Q: A phenylalanine sits beside a proline in a loop of the target, the But2 C-terminal domain-containing protein from Coniochaeta sp. 2T2.1. The binder is a nanobody, numbered sequentially like the target.

Target sequence: MKWQTITLTLFASGALSSPIAALSKNDIYTLRVSSKYAPEIDGKPLTLSPTGQIGVYPQSPAIQFYTVPSASGRTVELHKFPTVSNSDQVLAFVGANDLLDFSVADPDAAPPAGKTCDYKSFSLESRPGVVGRPENVVNYKGAKGGNWVAFKKGDKEGWSINWRGADAVTIARRSYMIVDVVYEPVGAEAGPVVGSS

Starting nanobody: QVQLVESGGGLVQAGGSLRLSCAASGFTGDPIATWWYRQAPGKEREWVAAIDLVIGKTWYADSVKGRFTISRDNAKNTVYLQMNSLKPEDTAVYYCNVQELTGVNGLRNYWGQGTQVTVSA

Computed backbone of the complex, before any changes:
């Protein structure tokens, strides 16, 4: 009965988690916001707007996805579940500057003119026992540094979720909240319901 | 109106097999996913298997992987859960959930009333 003491010591070092090996299982995940700075959306699920943008939107379905390992084995693609047409869809950062939109995209389509679309540079990380941080976070490795941010769009219009690059200058005068994006396997629903919505 | 009817539950000895069915009717939009969940007495409901009805890809919880198979018959609007090598731990009420596409990106969930599976030692 000593194995849990050793495990806690290893988790405290933070160097031993292997997101690809642990997360290569065929699971379906959801996303939620974690933030000390944005209590209005802390713990709220990420949802999909009618325009394909991912954020915290009223009356919008929670985003669900599964992972596909990248060729490098160090990152993953996040593929939307369920499929909404005859095409596969991915979660992506789309933009032309240091502030990237989090959106659903067609991996086979060309990006919008003048923009890039990166769906191949995500990492699902597990960091047990790290004080002040949520344990299971989504990271983006397609830029040199940066962090997740949230922008309030307006009363009852929800919040967009973006990646702010480390050198971004365009948001110096805009209010944004620093957030983390947490992944969770799809879990139990609240009790059973009769066969209607 | 939408109806989901589960069937195929029953009493079976450990090591046995059952096939559950989820027959769906009355959708006005497109059903795009089906999930099987189960709930044992005193426990939270847990998902067991899922299928993407558009591309046919399937997912399984670790506790059932290799023993259970989800499949579909689009002509009958029915999804099946073949359960082999059943264990007493599989005893639960099994529910199907169907996700219907509404509008551009909306999803609506429908649940059946459940079917009891009991696995005796």
């Amino acid at each position: 009965m000593k194995w849990q003491t050793i495990t806690l010591t290893l988790f405290a070092s933070g160097a031993l988690s292997s997101p690809i090996a642990a997360l290569s299982k065929n699971d379906i995940y959801t996303l939620r916001v974690s933030s000390k700075y944005a209590p209005e959306i802390d713990g709220k699920p990420l949802t999909l707007s009618p325009t394909g943008q991912i954020g915290v939107y009223p009356q919008s379905p929670a985003i669900q996805f599964y992972t596909v390992p990248s060729a490098s084995g160090r990152t993953v693609e996040l593929h939307k579940f369920p499929t909404v047409s005859n095409s596969d869809q991915v979660l992506a950062f789309v933009g032309a500057n240091d502030l990237l939109d989090f959106s659903v995209a067609d991996p086979d389509a060309a990006p919008p003119a003048g923009k890039t679309c990166d769906y191949k540079s995500f990492s699902l990380e597990s960091r047990p026992g790290v004080v002040g941080r949520p344990e299971n976070v989504v990271n983006y490795k397609g830029a040199k540094g940066g962090n997740w941010v949230a922008f309030k769009k307006g009363d009852k219009e929800g919040w967009s979720i973006n990646w702010r690059g480390a050198d971004a200058v365009t948001i110096a005068r805009r209010s944004y909240m620093i957030v983390d994006v947490v992944y969770e396997p799809v879990g139990a629903e609240a009790g059973p319901v009769v066969g209607s919505s | 109106q939408v109806q989901l009817v589960e069937s195929g539950g029953g009493l079976v000895q450990a090591g046995g097999s059952l096939r559950l069915s989820c027959a769906a009717s009355g959708f006005t939009g497109d059903p795009i996913a089906t999930w099987w969940y189960r709930q044992a007495p005193g426990k939270e409901r847990e998902w067991v298997a899922a299928i993407d009805l558009v591309i046919g890809k399937t997912w399984y919880a670790d506790s059932v992987k290799g023993r259970f198979t989800i499949s579909r018959d689009n002509a009958k609007n029915t999804v099946y859960l073949q359960m082999n090598s059943l264990k007493p731990e599989d005893t639960a009420v099994y529910y199907c959930n169907v996700q219907e596409l509404t509008g551009v990106n909306g999803l609506r969930n429908y649940w059946g009333q459940g079917t009891q599976v009991t696995v005796s030692a």

How do they meet?

A: All structures and binding effects here are computational predictions, with no experimental measurements behind them. That phenylalanine, the target's Phe81, contacts the binder's Ala33 and Trp35 in CDR1 and Asp52 and Trp59 in CDR2. CDR3 reaches toward the target's Leu48 and Pro50.

Q: Is a mutant with Val104Glu, Leu107Thr and Asn109Asp, all in CDR3, an improvement over the start?

A: Yes, a predicted improvement, and it becomes the current lead. Binder Val104 rests on target Pro50, whereas glutamate only grazes it and Val84. Position 107 loses target Pro61, and 109 loses a faint touch on target Ser196. These contacts don't explain the gain.

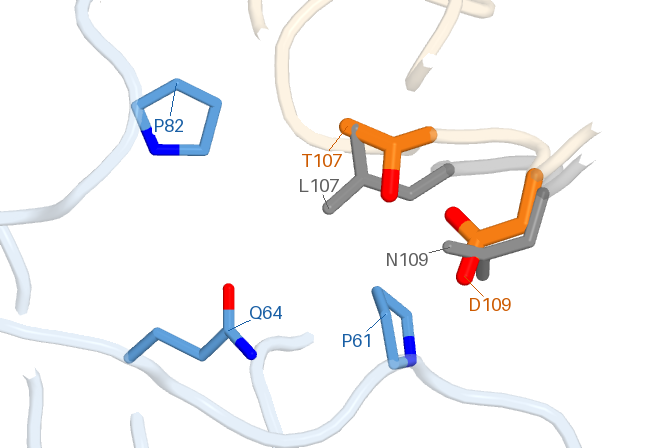
Asn109Asp and Leu107Thr near target Pro61, Gln64 and Pro82, with old side chains gray, new ones orange and target residues blue. These views use one predicted model apiece and draw its polar contacts as dashes; the discussion ignores those that don't recur across predictions.

Q: How would you classify the effect on binding of Asp30Arg in CDR1 with Gly106Ser and Asp109Asn in CDR3?

A: Increased, by prediction, so all three carry forward. Asp30 has no stable contact, but the longer arginine hydrogen-bonds to target Asn86 and the Val84 backbone. Position 106 loses a faint touch on target Pro61, and the restored Asn109 brushes target Pro192 and Ser196. Binder framework residues Glu46 and Trp47 also engage target Ala188. Arginine's reach plausibly helps, though its share is not isolated.

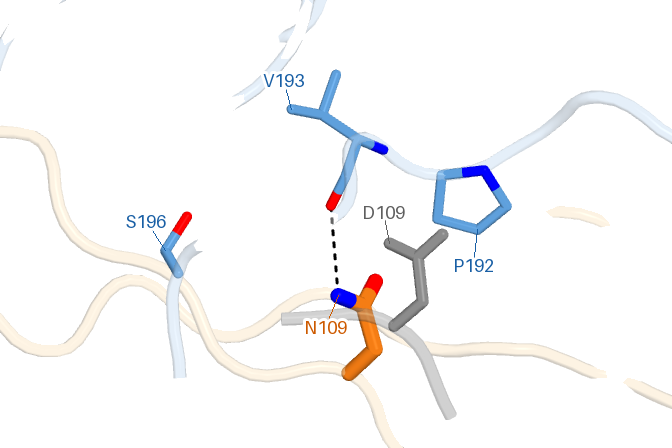
Asp109Asn with target Pro192, Val193 and Ser196.

Q: Do Ala33Gly, Asp52Ile and Arg108Asn make the binder stick better?

A: No, predicted binding is far worse, with no reliable pose. In the current lead, Ala33 sits against target Phe81 and Pro82, Asp52 hydrogen-bonds to target Thr83 and its backbone, and CDR3's Arg108 leans on target Ser197. Glycine removes a packing methyl group and isoleucine's side chain cannot hydrogen-bond, so either could be responsible.

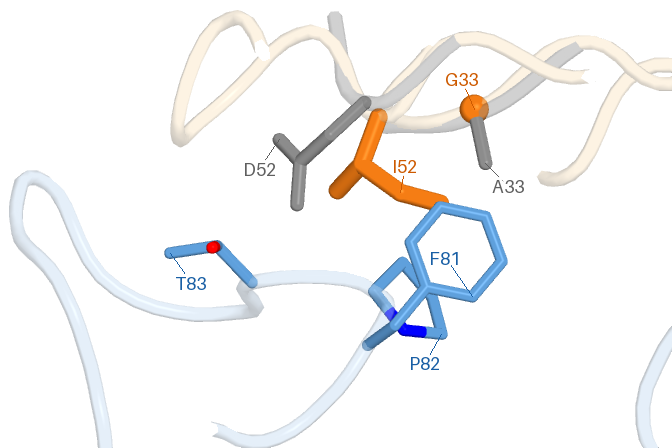
Asp52Ile and Ala33Gly laid onto the earlier pose, with target Phe81, Pro82 and Thr83.

Q: Does Asn105Tyr in CDR3 improve on the current lead?

A: Yes, it is predicted to, and it is kept. Asparagine hydrogen-bonds to the backbone of target Pro50. Tyrosine trades that for packing across the target's Leu48, Pro50, Thr51, Gly52, Val84 and Val104. This replacement stands alone, so the gain belongs to it, probably because a broad ring covers this largely nonpolar patch well.

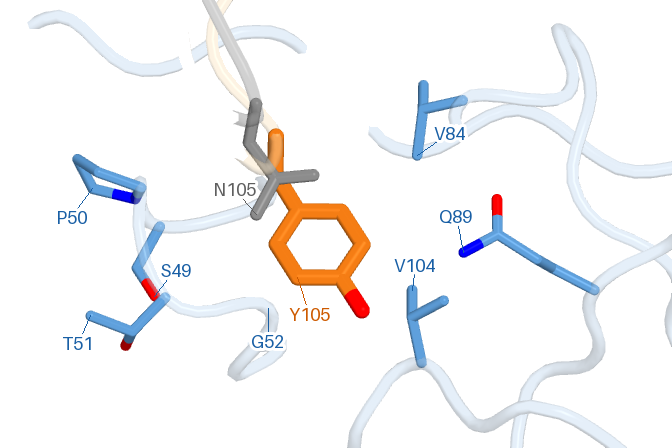
Asn105Tyr with target Ser49, Pro50, Thr51, Gly52, Val84, Gln89 and Val104.

Q: Is binding increased, decreased or unchanged by Arg30Ile, Ile55Trp and Asn109Leu?

A: Sharply decreased in the prediction, which finds no convincing pose. Binder Arg30 hydrogen-bonds to target Val84 and Asn86, and Asn109 to target Ser196, bonds that hydrocarbon side chains cannot make. Ile55 in CDR2 only skims target Tyr66 and Thr83, and tryptophan might crowd that spot.

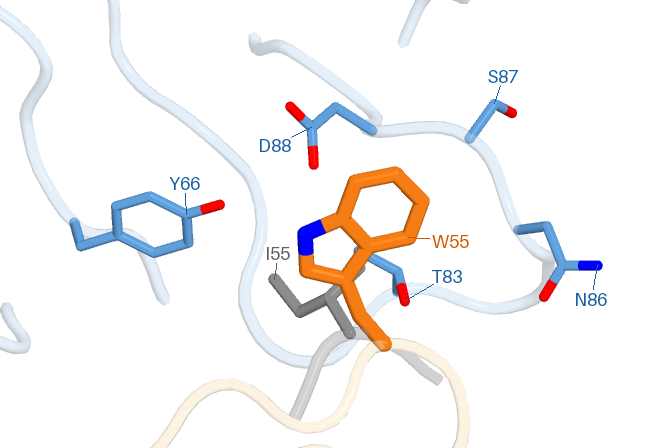
Ile55Trp with target Tyr66, Thr83, Asn86, Ser87 and Asp88.

Q: Do Ile32Val in CDR1 and Leu101Ala in CDR3 strengthen binding?

A: Yes, predicted binding improves, and this mutant becomes the current lead. Valine keeps isoleucine's contact with target Pro82. Alanine retains just a trace of leucine's packing on target Val84, which binder Tyr105 also stops contacting. Smaller side chains may let the loops settle more comfortably, but the contacts show no clear cause.

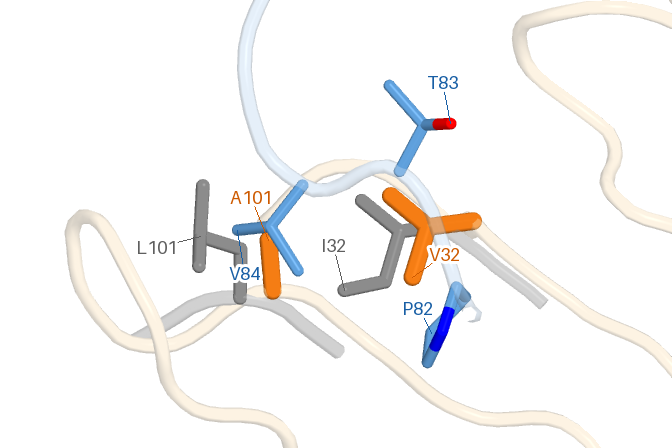
Ile32Val and Leu101Ala with target Pro82, Thr83 and Val84.

Q: Is the Trp35Met, Asp52Tyr, Tyr105Val mutant an improvement?

A: No, it is a large predicted step backward, without a dependable pose. Binder Trp35 spans target Ile28, Phe81 and Val186, and Tyr105 covers the Leu48 patch. Both rings give way to smaller groups, while a bulky ring replaces the aspartate bonded to target Thr83. Three anchors change together, so blame cannot be divided.

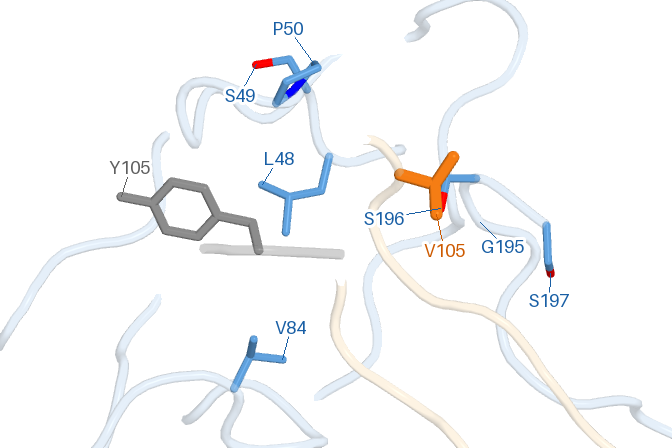
Tyr105Val laid onto the earlier pose, with target Leu48, Ser49, Pro50, Val84, Gly195, Ser196 and Ser197.

Q: How do you classify Lys57Tyr, Thr58Gly and Trp59Phe in CDR2?

A: Predicted binding is essentially unchanged, and the current lead stays. All three original residues hydrogen-bond to target Asn26, and those bonds vanish as the pose shifts. Tyr57 keeps target Tyr66 and adds Leu23, while Phe59 holds target Ile28, Tyr66 and Phe81. Binder Lys65 gains a salt bridge to target Asp27, though binder Asp62 brings a like charge nearby. Gains and losses seem to cancel.

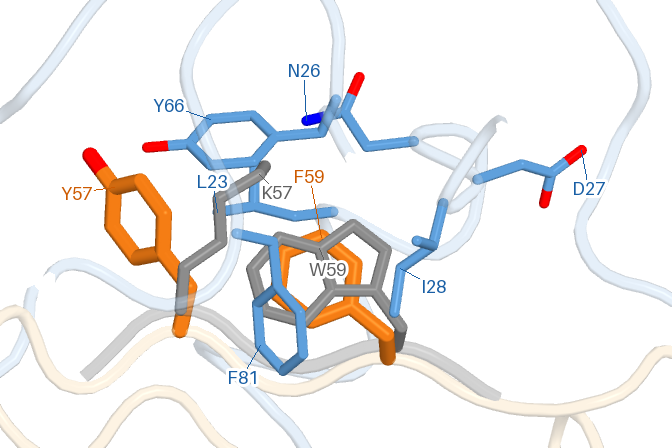
Trp59Phe and Lys57Tyr, with the old binder laid onto the new pose, beside target Leu23, Asn26, Asp27, Ile28, Tyr66 and Phe81.

Q: Does the binder hold on better with Gly103Trp, Glu104Asp and Arg108Thr in CDR3?

A: No, predicted binding gets worse. Gly103 grazes target Val84, but tryptophan finds no lasting partner. Position 104 swaps light touches on target Val84 and Gln89 for packing on Pro50. Thr108 loses arginine's contact with target Ser197, and binder Asp52 loses its packing on target Thr83. The added bulk apparently buys nothing to offset the losses.

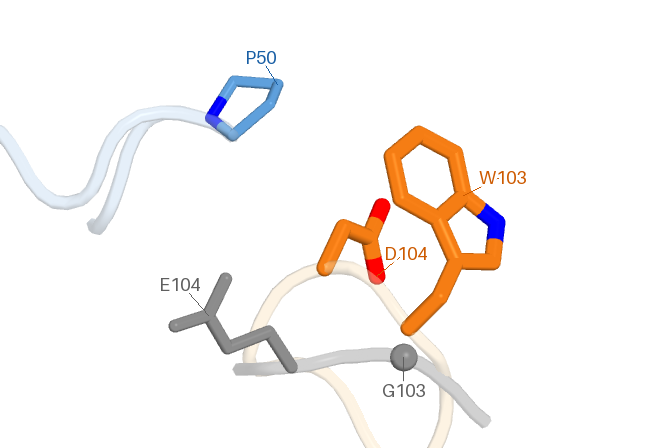
Glu104Asp and Gly103Trp near target Pro50, with the old binder laid onto the new pose.

Q: Are Val32Thr and Tyr105Phe together an improvement over the current lead?

A: No, a predicted step backward. Threonine keeps target Pro82 and adds Val84, which binder Ala101 also picks up. Phenylalanine contacts the same residues as tyrosine. The contacts don't account for the drop, which could reflect a hydroxyl added at 32, one removed at 105, or both.

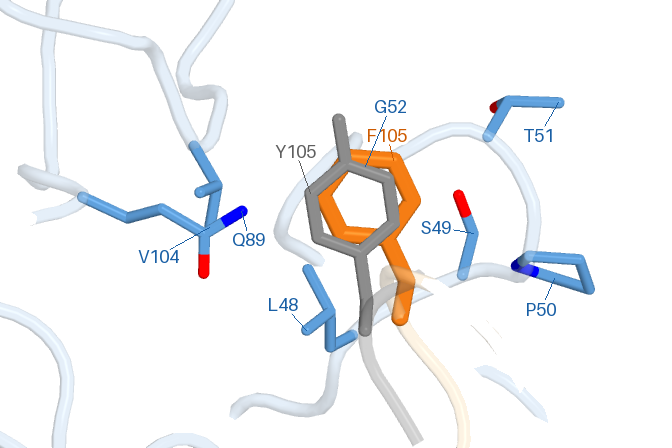
Tyr105Phe with target Leu48, Ser49, Pro50, Thr51, Gly52, Gln89 and Val104.

Q: What is the effect of pairing Val32Thr with Thr102Ile in CDR3?

A: Decreased binding, as modelled. Position 32 still meets target Pro82, and neither residue at 102 makes a stable contact. Both threonine-32 mutants fall behind, suggesting that a polar group suits the proline ring poorly, although neither tests it alone.

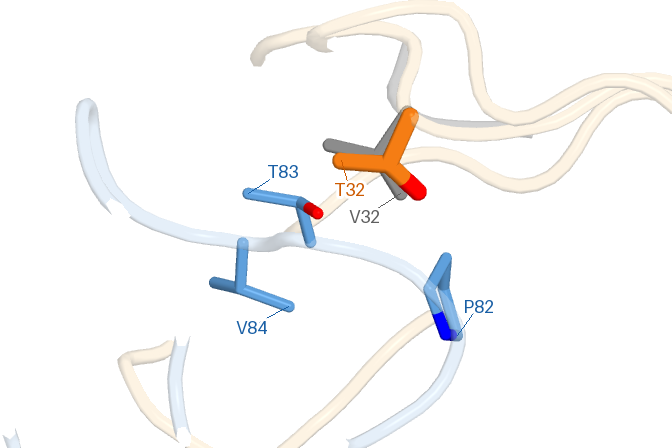
Val32Thr with target Pro82, Thr83 and Val84.

Q: Do Glu104Leu and Tyr105Ile make the binder stick better?

A: No, binding is expected to weaken. Leucine merely brushes target Val84 and Gln89, as glutamate does. Isoleucine keeps target Leu48 and gains Val84 but loses Pro50, Thr51, Gly52 and Val104, and binder Ile55 slips off target Thr83. A nonpolar side chain without the ring's breadth appears insufficient here.

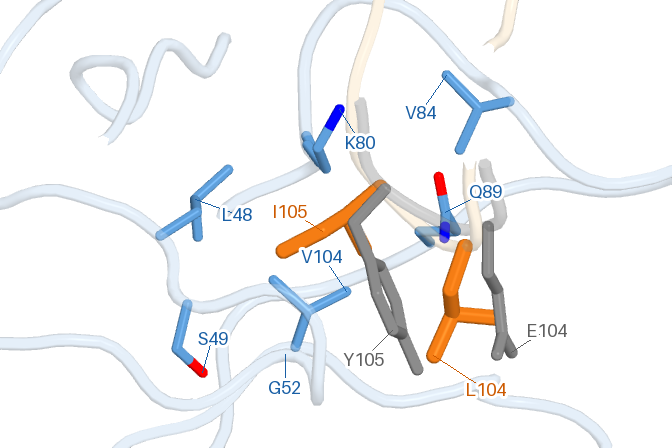
Tyr105Ile and Glu104Leu with target Leu48, Ser49, Gly52, Lys80, Val84, Gln89 and Val104.

Q: Does a mutant carrying Asp52Trp, Val54Met and Gly103Leu improve on the current lead?

A: No, it is predicted to be far worse and has no trustworthy pose. Binder Asp52 and Val54 both sit against target Thr83, and Gly103 lies by target Val84. All three grow, which probably crowds this loop as well as removing aspartate's hydrogen bonds.

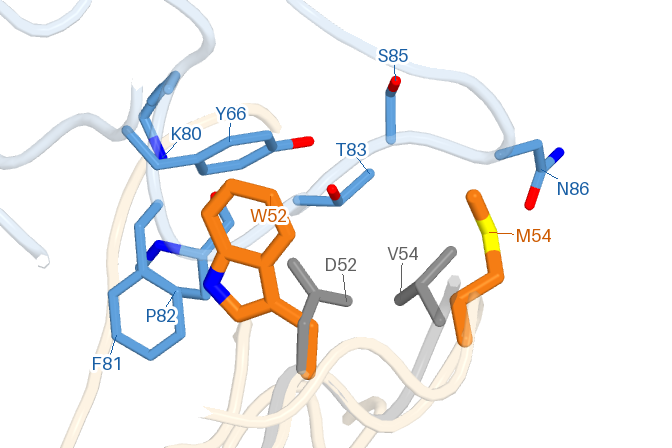
Asp52Trp and Val54Met laid onto the earlier pose, with target Tyr66, Lys80, Phe81, Pro82, Thr83, Ser85 and Asn86.

Q: How would you classify Ala33Phe with Asp52Ser?

A: Predicted binding is greatly decreased, and no pose is well supported. Phenylalanine may not fit where alanine meets target Phe81 and Pro82. Serine is polar, but shorter than aspartate and uncharged, so it may fail to reproduce the bonds to target Thr83.

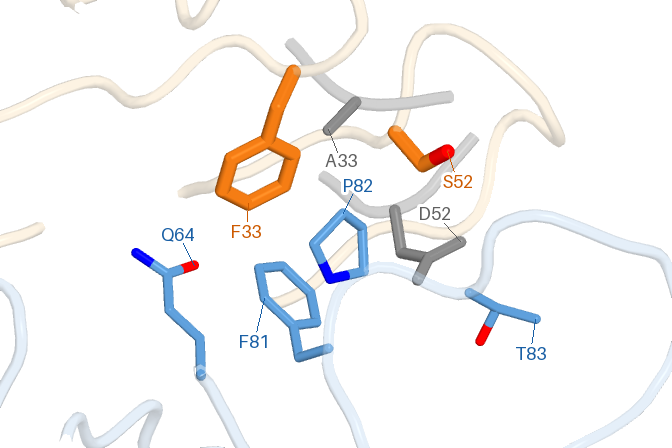
Ala33Phe and Asp52Ser with target Gln64, Phe81, Pro82 and Thr83.

Q: Do Val32Pro and Ser106Gly help the binder stick?

A: No, they make predicted binding much worse. Proline still contacts target Pro82, and position 106 exchanges a faint touch on target Val84 for one on Pro61. However, the pose shifts, breaking the hydrogen bonds from binder Arg30 to target Asn86 and binder Lys57 to target Asn26. Binder Glu46 also leaves target Ala188. Proline restricts a backbone and glycine loosens it, so altered loop shapes are a plausible cause.

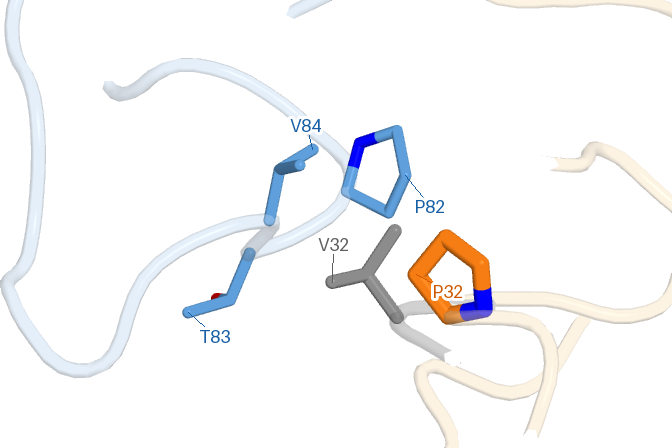
Val32Pro with target Pro82, Thr83 and Val84.

Q: Which design is best overall?

A: The lead established by Ile32Val and Leu101Ala, which also carries Asp30Arg, Val104Glu, Asn105Tyr, Gly106Ser and Leu107Thr. Its predicted binding is far better than the start's, and its interface is modelled with confidence.

Final sequence: QVQLVESGGGLVQAGGSLRLSCAASGFTGRPVATWWYRQAPGKEREWVAAIDLVIGKTWYADSVKGRFTISRDNAKNTVYLQMNSLKPEDTAVYYCNVQEATGEYSTRNYWGQGTQVTVSA

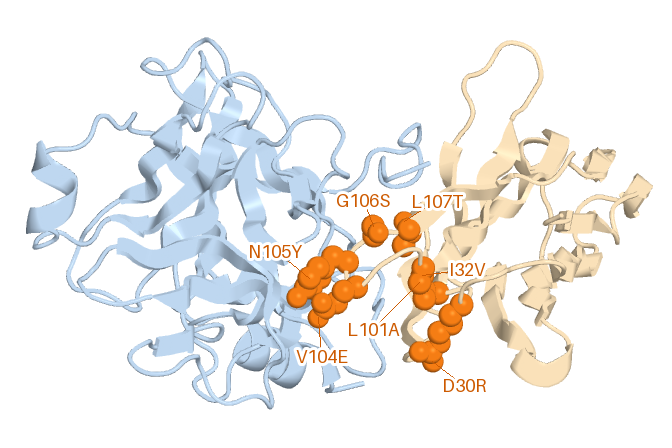
The whole final complex, with the target pale blue, the binder pale orange and side chains that differ from the start as orange spheres.

Q: What does this target want from a binder?

A: The predictions favor a close fit around the target's Phe81, Pro82 and Thr83, supplied by small nonpolar residues at binder positions 32 and 33, aromatic rings at 35 and 59, and hydrogen-bonding aspartate at 52. Every mutant replacing Asp52 loses a reliable pose, though each has other replacements too.

Tyrosine at binder 105, covering the target's Leu48 and Pro50 patch, has the most direct support. The best design also uses Arg30 to reach target Asn86, while its Tyr37, Trp47, Asn109 and Trp111 hold the target's stretch from Val186 to Val193. Binder positions 57 to 59 appear more tolerant.

The predictions disfavor mutants with added bulk at binder 33, 52 or 103, threonine or proline at 32, nonpolar replacements at both 30 and 109, or a branched aliphatic side chain in place of the ring at 105. These warnings all come from combined replacements, so each is an inference.